# Reading the interface between a minibinder and a TniQ family protein

The starting design is a helical minibinder of 75 residues that rests against a TniQ family protein from Bacillaceae. Every structure and every effect on binding described here comes from computation, not measurement.

Target sequence: MINFLPQIYENELLYSVIARYQRMTGIVSKRALVEDLFGRIIKYYSSLFPQYIQSFVDNLPLGSKITVKELIQNHTMYSFYTAFLSEKKANTVYQHMAYGNKGAKINPKQLIGLGGSKVRFQNI

Starting binder: SIERKISALEQFIDALKNPGRPSQAREFVRALRNGIKEEPPDLSAELVTASEAELLKLAEARLAELKAELARQQQ

Predicted structure:
Amino acid sequence: MINFLPQIYENELLYSVIARYQRMTGIVSKRALVEDLFGRIIKYYSSLFPQYIQSFVDNLPLGSKITVKELIQNHTMYSFYTAFLSEKKANTVYQHMAYGNKGAKINPKQLIGLGGSKVRFQNI
Amino acid sequence: SIERKISALEQFIDALKNPGRPSQAREFVRALRNGIKEEPPDLSAELVTASEAELLKLAEARLAELKAELARQQQ
Repeated sequence: MINFLPQIYENELLYSVIARYQRMTGIVSKRALVEDLFGRIIKYYSSLFPQYIQSFVDNLPLGSKITVKELIQNHTMYSFYTAFLSEKKANTVYQHMAYGNKGAKINPKQLIGLGGSKVRFQNI
Repeated sequence: SIERKISALEQFIDALKNPGRPSQAREFVRALRNGIKEEPPDLSAELVTASEAELLKLAEARLAELKAELARQQQ
């Protein structure tokens, strides 16, 4: 459990909060930084679609009011990306970001390219 | 929720119409244009090669679909 997290600003992406935390703590290693913040070792697929966000929230100081849902919806690219997806596919992305790869493999091609040349096609 | 998808698309459309303004939505446009670096490039290349005018048309069509769906859900 970490002792503090910098205030998350309304329009701030999570990668920016992590970068501010890194500067404030002086942690040099990306592995050590992620392990400190998430309470586990993880690999990122992208700064814009982080995974294991439930572990990040579980590692916050007691009394924190930030939720997994708020982080995913307002502090990542989730809402922009999934606006083109069906609810079923959007929920799959949510589960991956919240809980990581729980035995389900989310192929980035499946998230972006299910419609081929058109993003709208993925709603069908 | 569908309302959140509508709000995200409205922000995305606004970012496409106002390219000089910083925003989360503008950062997403930039990520699409540059390719999501951690993705296989063959699918991302299609998204990166879409012009901003093409992206705007796709986003407006999607927004119309979602608004129609919302209206049906509220009957």

The binder's first two helices gather around the target's Phe80 and Phe84. Binder Ala8, Gln11, Ala25 and Phe28 lie against Phe80, while Leu9 and Phe12 meet Phe84. Binder Arg4, Lys5, Gln24, Glu27 and Arg62 add hydrogen bonds.

Each step makes one or more replacements in the parent, the best design so far.

## 1. Val48Met

Should Val48Met make the binder hold the target less well than the parent does?

Result: No, predicted binding is about the same. The pose shifts, but neither side chain at this helix 3 position makes lasting contact with the target. The parent stays.

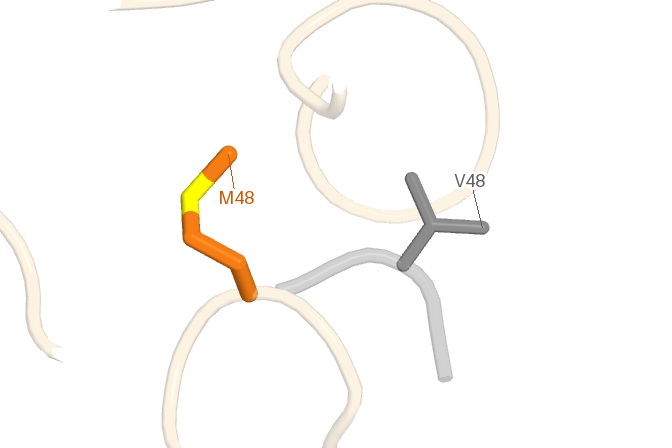
Val48Met with no target residue in range; close-ups show old side chains in gray, new ones in orange and target residues in blue. In every panel, a dashed line is a polar contact in that particular model; the text follows the consensus of the predictions, so the two can differ.

## 2. Ala31Gly and Arg62Leu

How do Ala31Gly and Arg62Leu alter the interaction?

Result: The predicted interaction is greatly diminished, with no reliable pose. Arg62, in helix 4, hydrogen-bonds to the backbone of target Ala83 and Leu85, which a leucine side chain cannot do. Ala31 only grazes target Leu48, but glycine may loosen helix 2. Either could be responsible.

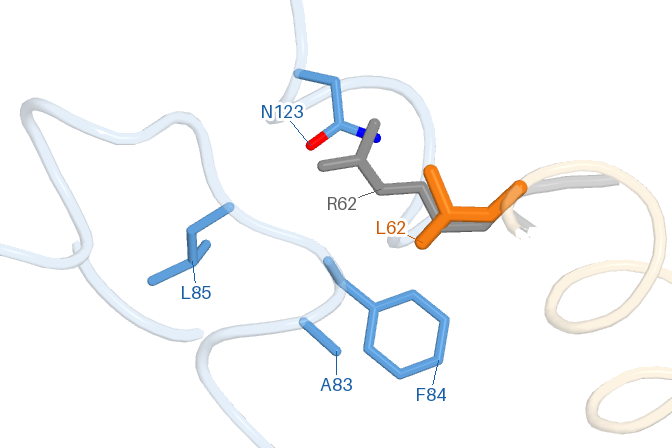
Arg62Leu on the parent's pose, near target Ala83, Phe84 and Leu85.

## 3. Ala8Ser and Arg62Ile

Are Ala8Ser and Arg62Ile a gain, a loss or a wash?

Result: A large predicted loss, and the binder cannot be placed with confidence. Isoleucine also lacks arginine's hydrogen-bond donors, while serine puts a hydroxyl where Ala8 nestles against target Ser79 and Phe80. Their effects cannot be separated.

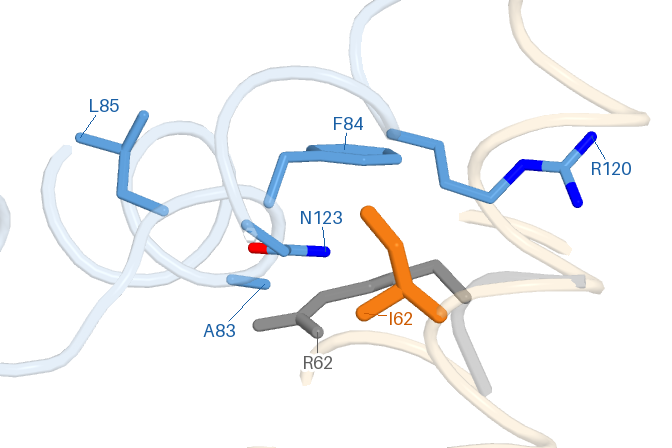
Arg62Ile on the parent's pose, near target Ala83, Phe84 and Leu85.

## 4. Gln24Met

How does Gln24Met fare against the target?

Result: It fares better in the prediction and becomes the parent. Gln24, in helix 2, hydrogen-bonds to the backbone of target Asn11 and Asn74. Methionine gives up those bonds, keeps the packing on Asn11, Leu13 and Phe80, and reaches His75 as the pose shifts. This partly greasy recess seems to reward a flexible nonpolar chain.

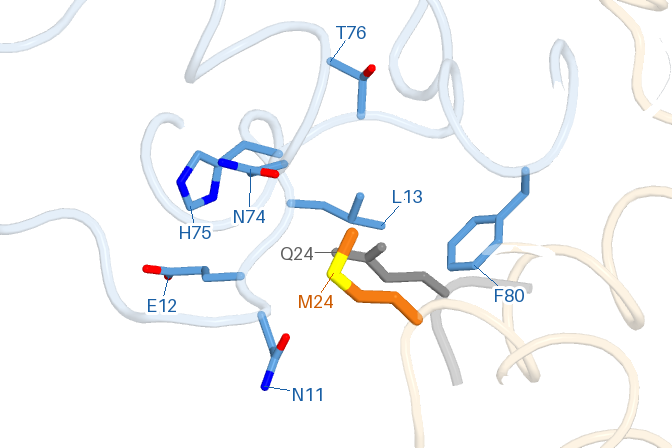
Gln24Met among target Asn11, Leu13, Asn74, His75 and Phe80.

## 5. Arg62Tyr

Does Arg62Tyr make the binder stickier?

Result: No, it is predicted to be far less sticky, with no dependable pose. Here the loss of Arg62 is isolated. A ring might cover target Phe84, but tyrosine probably cannot reproduce arginine's bonds to the backbone of Ala83 and Leu85.

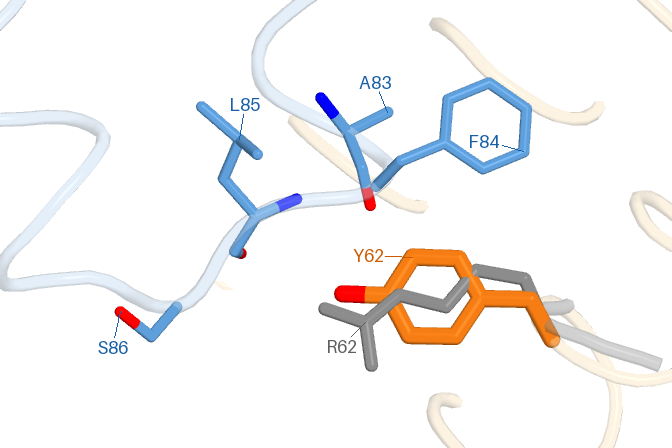
Arg62Tyr on the parent's pose, beside target Ala83, Phe84, Leu85 and Ser86.

## 6. Gln11Asn and Leu47Met

Should Gln11Asn with Leu47Met bind worse than the parent?

Result: Yes, far worse by prediction, and no trustworthy pose emerges. Gln11 leans on target Phe80 and Leu47 on target Phe84. Shortening one and reshaping the other may spoil the fit around these rings.

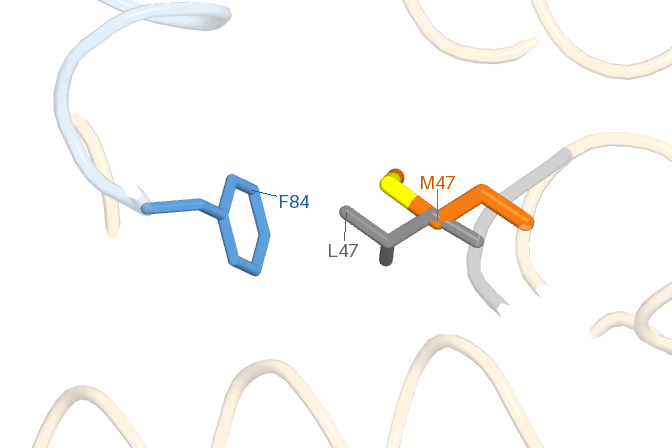
Leu47Met on the parent's pose, next to target Phe84.

## 7. Ala25Leu, Glu38Asp, Asp42Ser and Ala59Tyr

What do Ala25Leu, Glu38Asp, Asp42Ser and Ala59Tyr do to the interaction?

Result: They sharply diminish it in the model, leaving the pose uncertain. Ala25 sits against target Phe80 and Ala59 brushes Phe84, so larger side chains may crowd both. In the binder's loop, Asp42 rests on target Leu85 and Lys89, while Glu38 has no stable partner. No single cause is isolated.

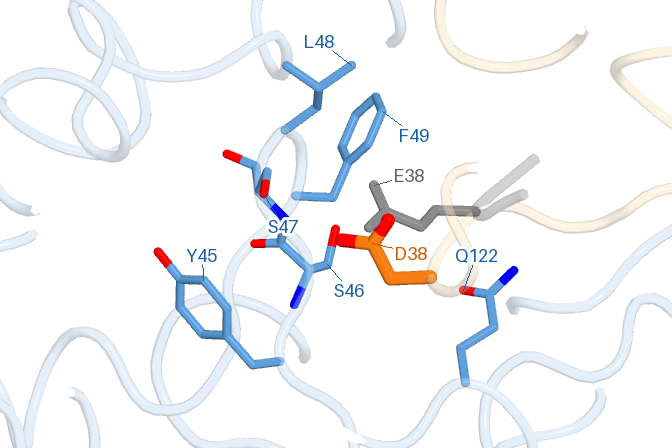
Glu38Asp on the parent's pose, near target Tyr45, Ser46, Ser47 and Leu48.

## 8. Met24Gln and Glu27Arg

Met24Gln with Glu27Arg: gain, loss or wash?

Result: A large predicted loss. Position 24 loses its contact with target His75. Glu27's hydrogen bond to target Tyr15 disappears, and arginine merely skims Leu13, Tyr15 and Met77. As the pose shifts, binder Leu47 leaves target Phe84 and Ala59 meets it. Undoing step 4 probably costs something, and the charge reversal may add to that.

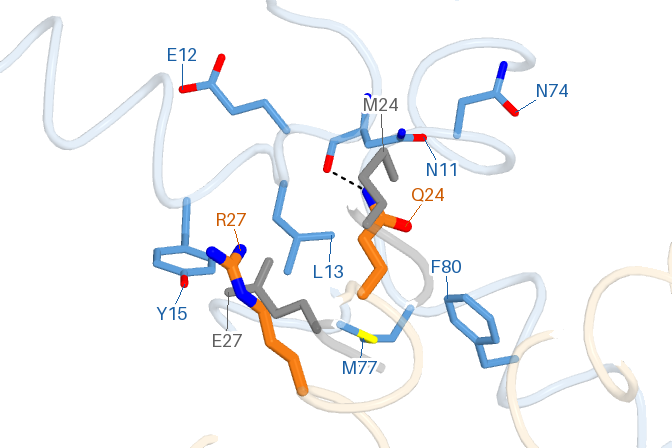
Met24Gln and Glu27Arg near target Asn11, Leu13, Tyr15, Met77 and Phe80.

## 9. Ala8Ile and Ala25Ile

How does a binder with Ala8Ile and Ala25Ile compare with the parent?

Result: It is predicted to fare far worse, without a credible pose. Both alanines press on target Phe80. Branched isoleucines may hold helices 1 and 2 too far from that ring.

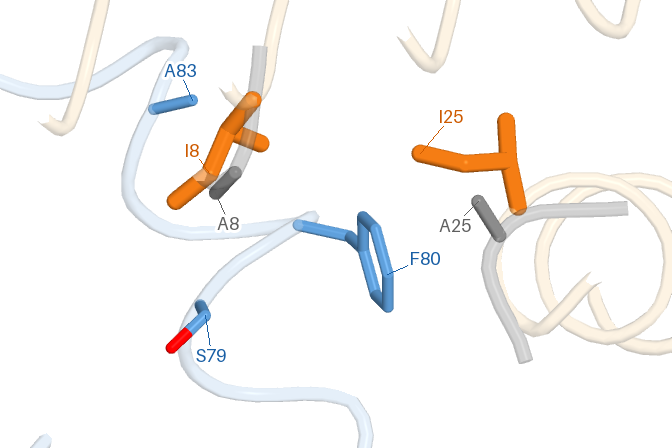
Ala8Ile and Ala25Ile beside target Ser79, Phe80 and Ala83.

## 10. Pro40Met, Asp42Met, Arg62Trp and Leu66Tyr

Do Pro40Met, Asp42Met, Arg62Trp and Leu66Tyr add stickiness?

Result: No, predicted stickiness falls steeply and the pose is unresolved. In the parent, Pro40 touches target Tyr81, Asp42 touches Leu85 and Lys89, and Leu66 grazes Ala83. Given step 5, losing Arg62 might be enough, though the others may contribute.

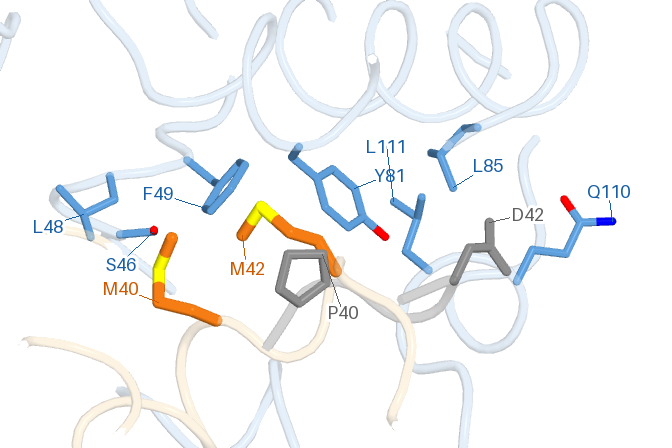
Asp42Met and Pro40Met on the parent's pose, near target Leu48, Tyr81, Leu85 and Gln110.

## 11. Lys37Gln, Glu38His, Pro41Val and Leu66Trp

Should Lys37Gln, Glu38His, Pro41Val and Leu66Trp weaken binding?

Result: No, predicted binding is about level, so the parent stays. Loop positions 37 and 38 remain unengaged, and position 41 trades target Gly113 for Tyr81. Trp66 hydrogen-bonds to the backbone of target Ala83, and binder Lys5 to that of Thr82. These new bonds bring no net benefit.

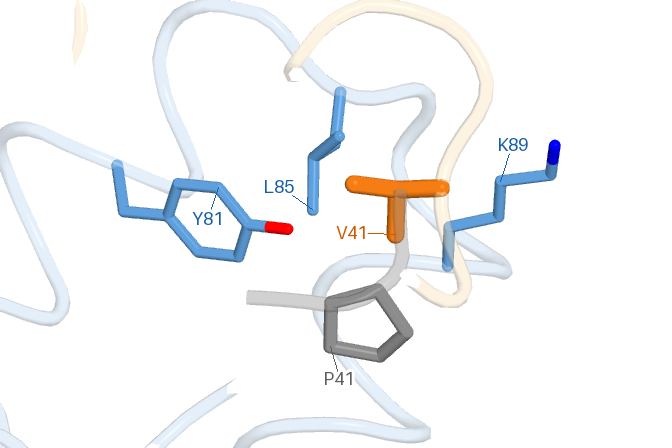
Pro41Val near target Tyr81, Leu85 and Lys89.

## 12. Leu16Val and Ser44Ile

How do Leu16Val and Ser44Ile change the interaction?

Result: The predicted interaction is enhanced, and both are carried forward. Neither position, in helix 1 or the loop, touches the target steadily before or after. The pose shifts and binder Ala59 settles on target Phe84, but the contacts do not clearly explain the improvement.

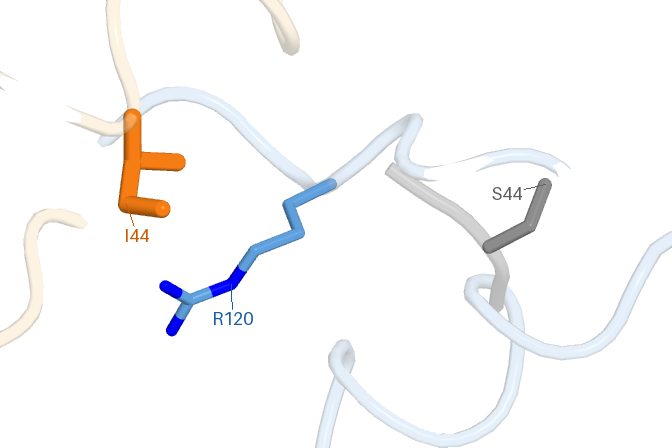
Ser44Ile near target Arg120.

## 13. Ala25Lys and Ala59Gly

Do Ala25Lys and Ala59Gly amount to a gain, a loss or a wash?

Result: A heavy predicted loss, with no convincing pose. Lysine brings length and charge to the close contact with target Phe80, and glycine removes the methyl group lying on target Phe84. Either may matter.

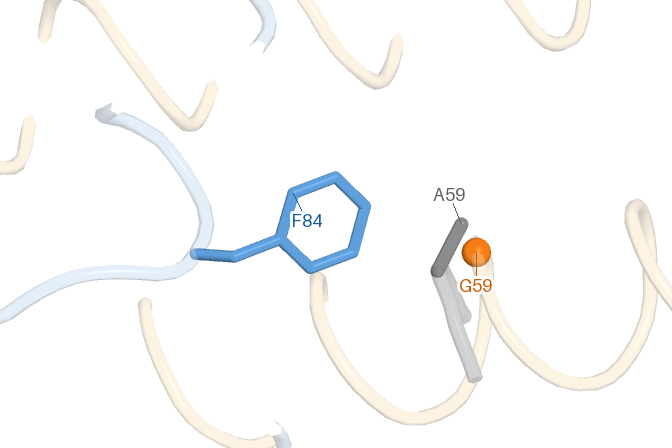
Ala59Gly on the parent's pose, beside target Phe84.

## 14. Val48Met

How does Val48Met fare in the current parent?

Result: About equally, by prediction, so it is not kept. Methionine now reaches target Leu114, which valine does not. In the shifted pose, binder Ala31 also meets Leu114, Glu27 meets target Met77, and Ile36 forms a backbone hydrogen bond with target Gly113. A wider footprint is apparently not enough.

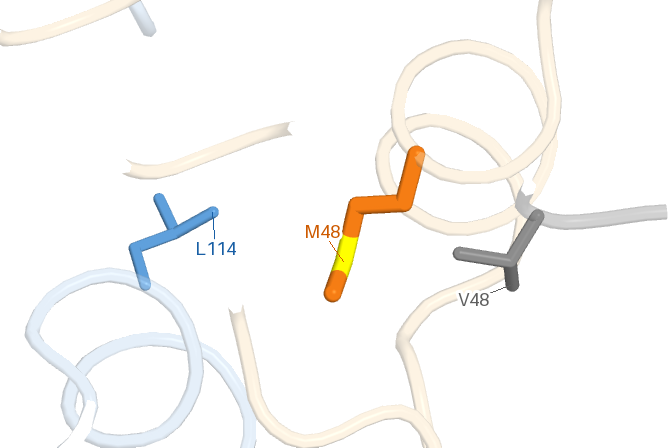
Val48Met next to target Leu114.

## 15. Glu39Pro, Leu43Gly, Val48Met and Leu58Ile

Do Glu39Pro, Leu43Gly, Val48Met and Leu58Ile make the binder stickier?

Result: Yes, it is predicted to be stickier and becomes the parent. Unlike Glu39, Pro39 lies against target Gln110, and binder Pro40 gains a backbone hydrogen bond there. Gly43 now brushes target Leu85, and position 58 still only grazes Phe84. The Met48, Glu27 and Ile36 contacts of step 14 return. Since Val48Met alone is neutral, the others probably matter, perhaps by reshaping the loop.

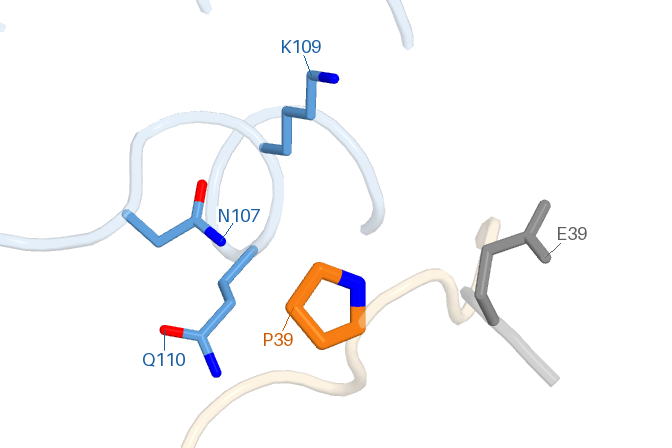
Glu39Pro near target Asn107, Lys109 and Gln110.

## 16. Glu38Asp

Should Glu38Asp bind worse than the parent?

Result: No, the prediction is about the same, and the parent stays. Neither acid engages the target steadily, so trimming this loop side chain seems to matter little.

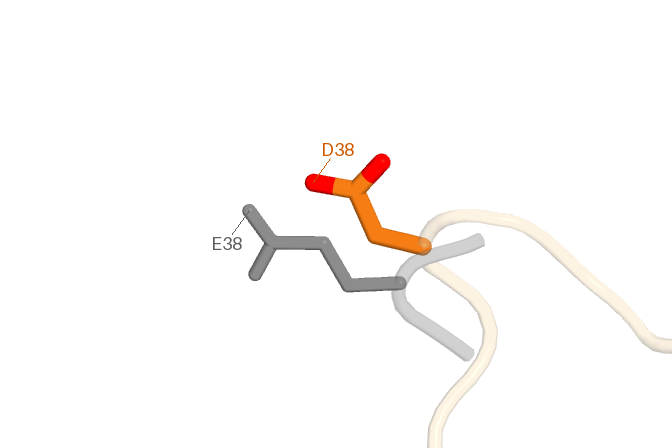
Glu38Asp, with no target residue close enough to draw.

## 17. Ala25Phe

What does Ala25Phe do to the interaction?

Result: The predicted interaction is greatly diminished. The ring keeps contact with target Phe80 and adds Met77, but the pose shifts. Binder Leu9 and Phe12 move onto Phe80 and Phe28 reaches target Leu48, while Gln11 leaves Phe80 and Arg4 loses its hydrogen bonds to target Gln73 and Asn74. The extra bulk seems to lever helix 1 out of place.

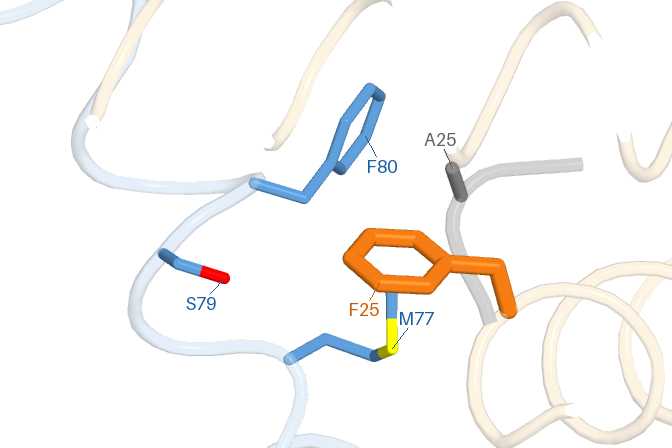
Ala25Phe against target Met77, Ser79 and Phe80.

## 18. Gln11Leu

Is Gln11Leu a gain, a loss or a wash?

Result: A predicted wash, so the parent stays. Leucine rests on target Phe80 as glutamine does, suggesting that this contact does not need the amide.

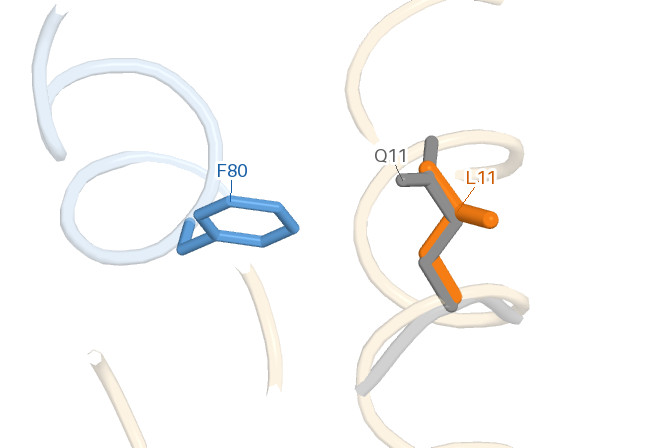
Gln11Leu beside target Phe80.

## What does this target want from a binder?

The best design comes from step 15 and carries Leu16Val, Gln24Met, Glu39Pro, Leu43Gly, Ser44Ile, Val48Met and Leu58Ile. Its interface is confidently modelled, and it is predicted to bind far better than the start.

Final binder: SIERKISALEQFIDAVKNPGRPSMAREFVRALRNGIKEPPPDGIAELMTASEAELLKIAEARLAELKAELARQQQ

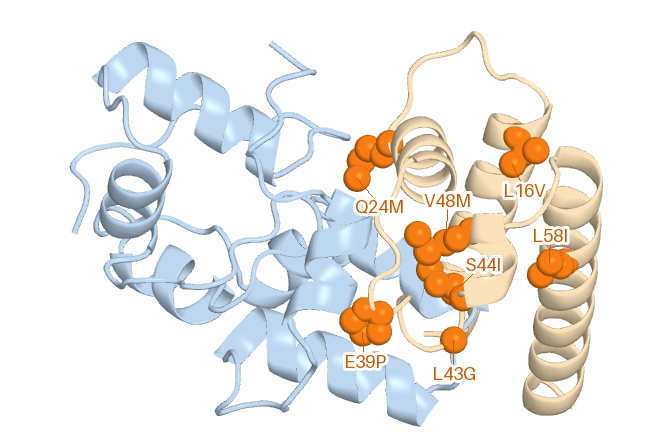
The final complex, with the target pale blue, the binder pale orange and side chains that differ from the start as orange spheres.

The predictions favor close, mostly nonpolar packing around target Phe80 and Phe84. On the binder, that means small Ala8, Ala25 and Ala59 beside larger Leu9, Phe12, Phe28 and Leu47, with methionine at 24 and either glutamine or leucine at 11.

Around this core, they favor keeping Arg62 for the target backbone at Ala83 and Leu85, Arg4 for target Gln73 and Asn74, and Glu27 for target Tyr15. In the best design's loop, Pro39 and Pro40 meet target Gln110, Asp42 forms a salt bridge with Lys89, and Ile44 now lies against Tyr81, Phe84 and Leu114, though none of these is tested alone.

The clearest things to avoid are replacing Arg62 and enlarging Ala25, since every variant that does either is predicted to bind far worse. Extra contacts can bring no predicted gain, especially when they displace existing ones.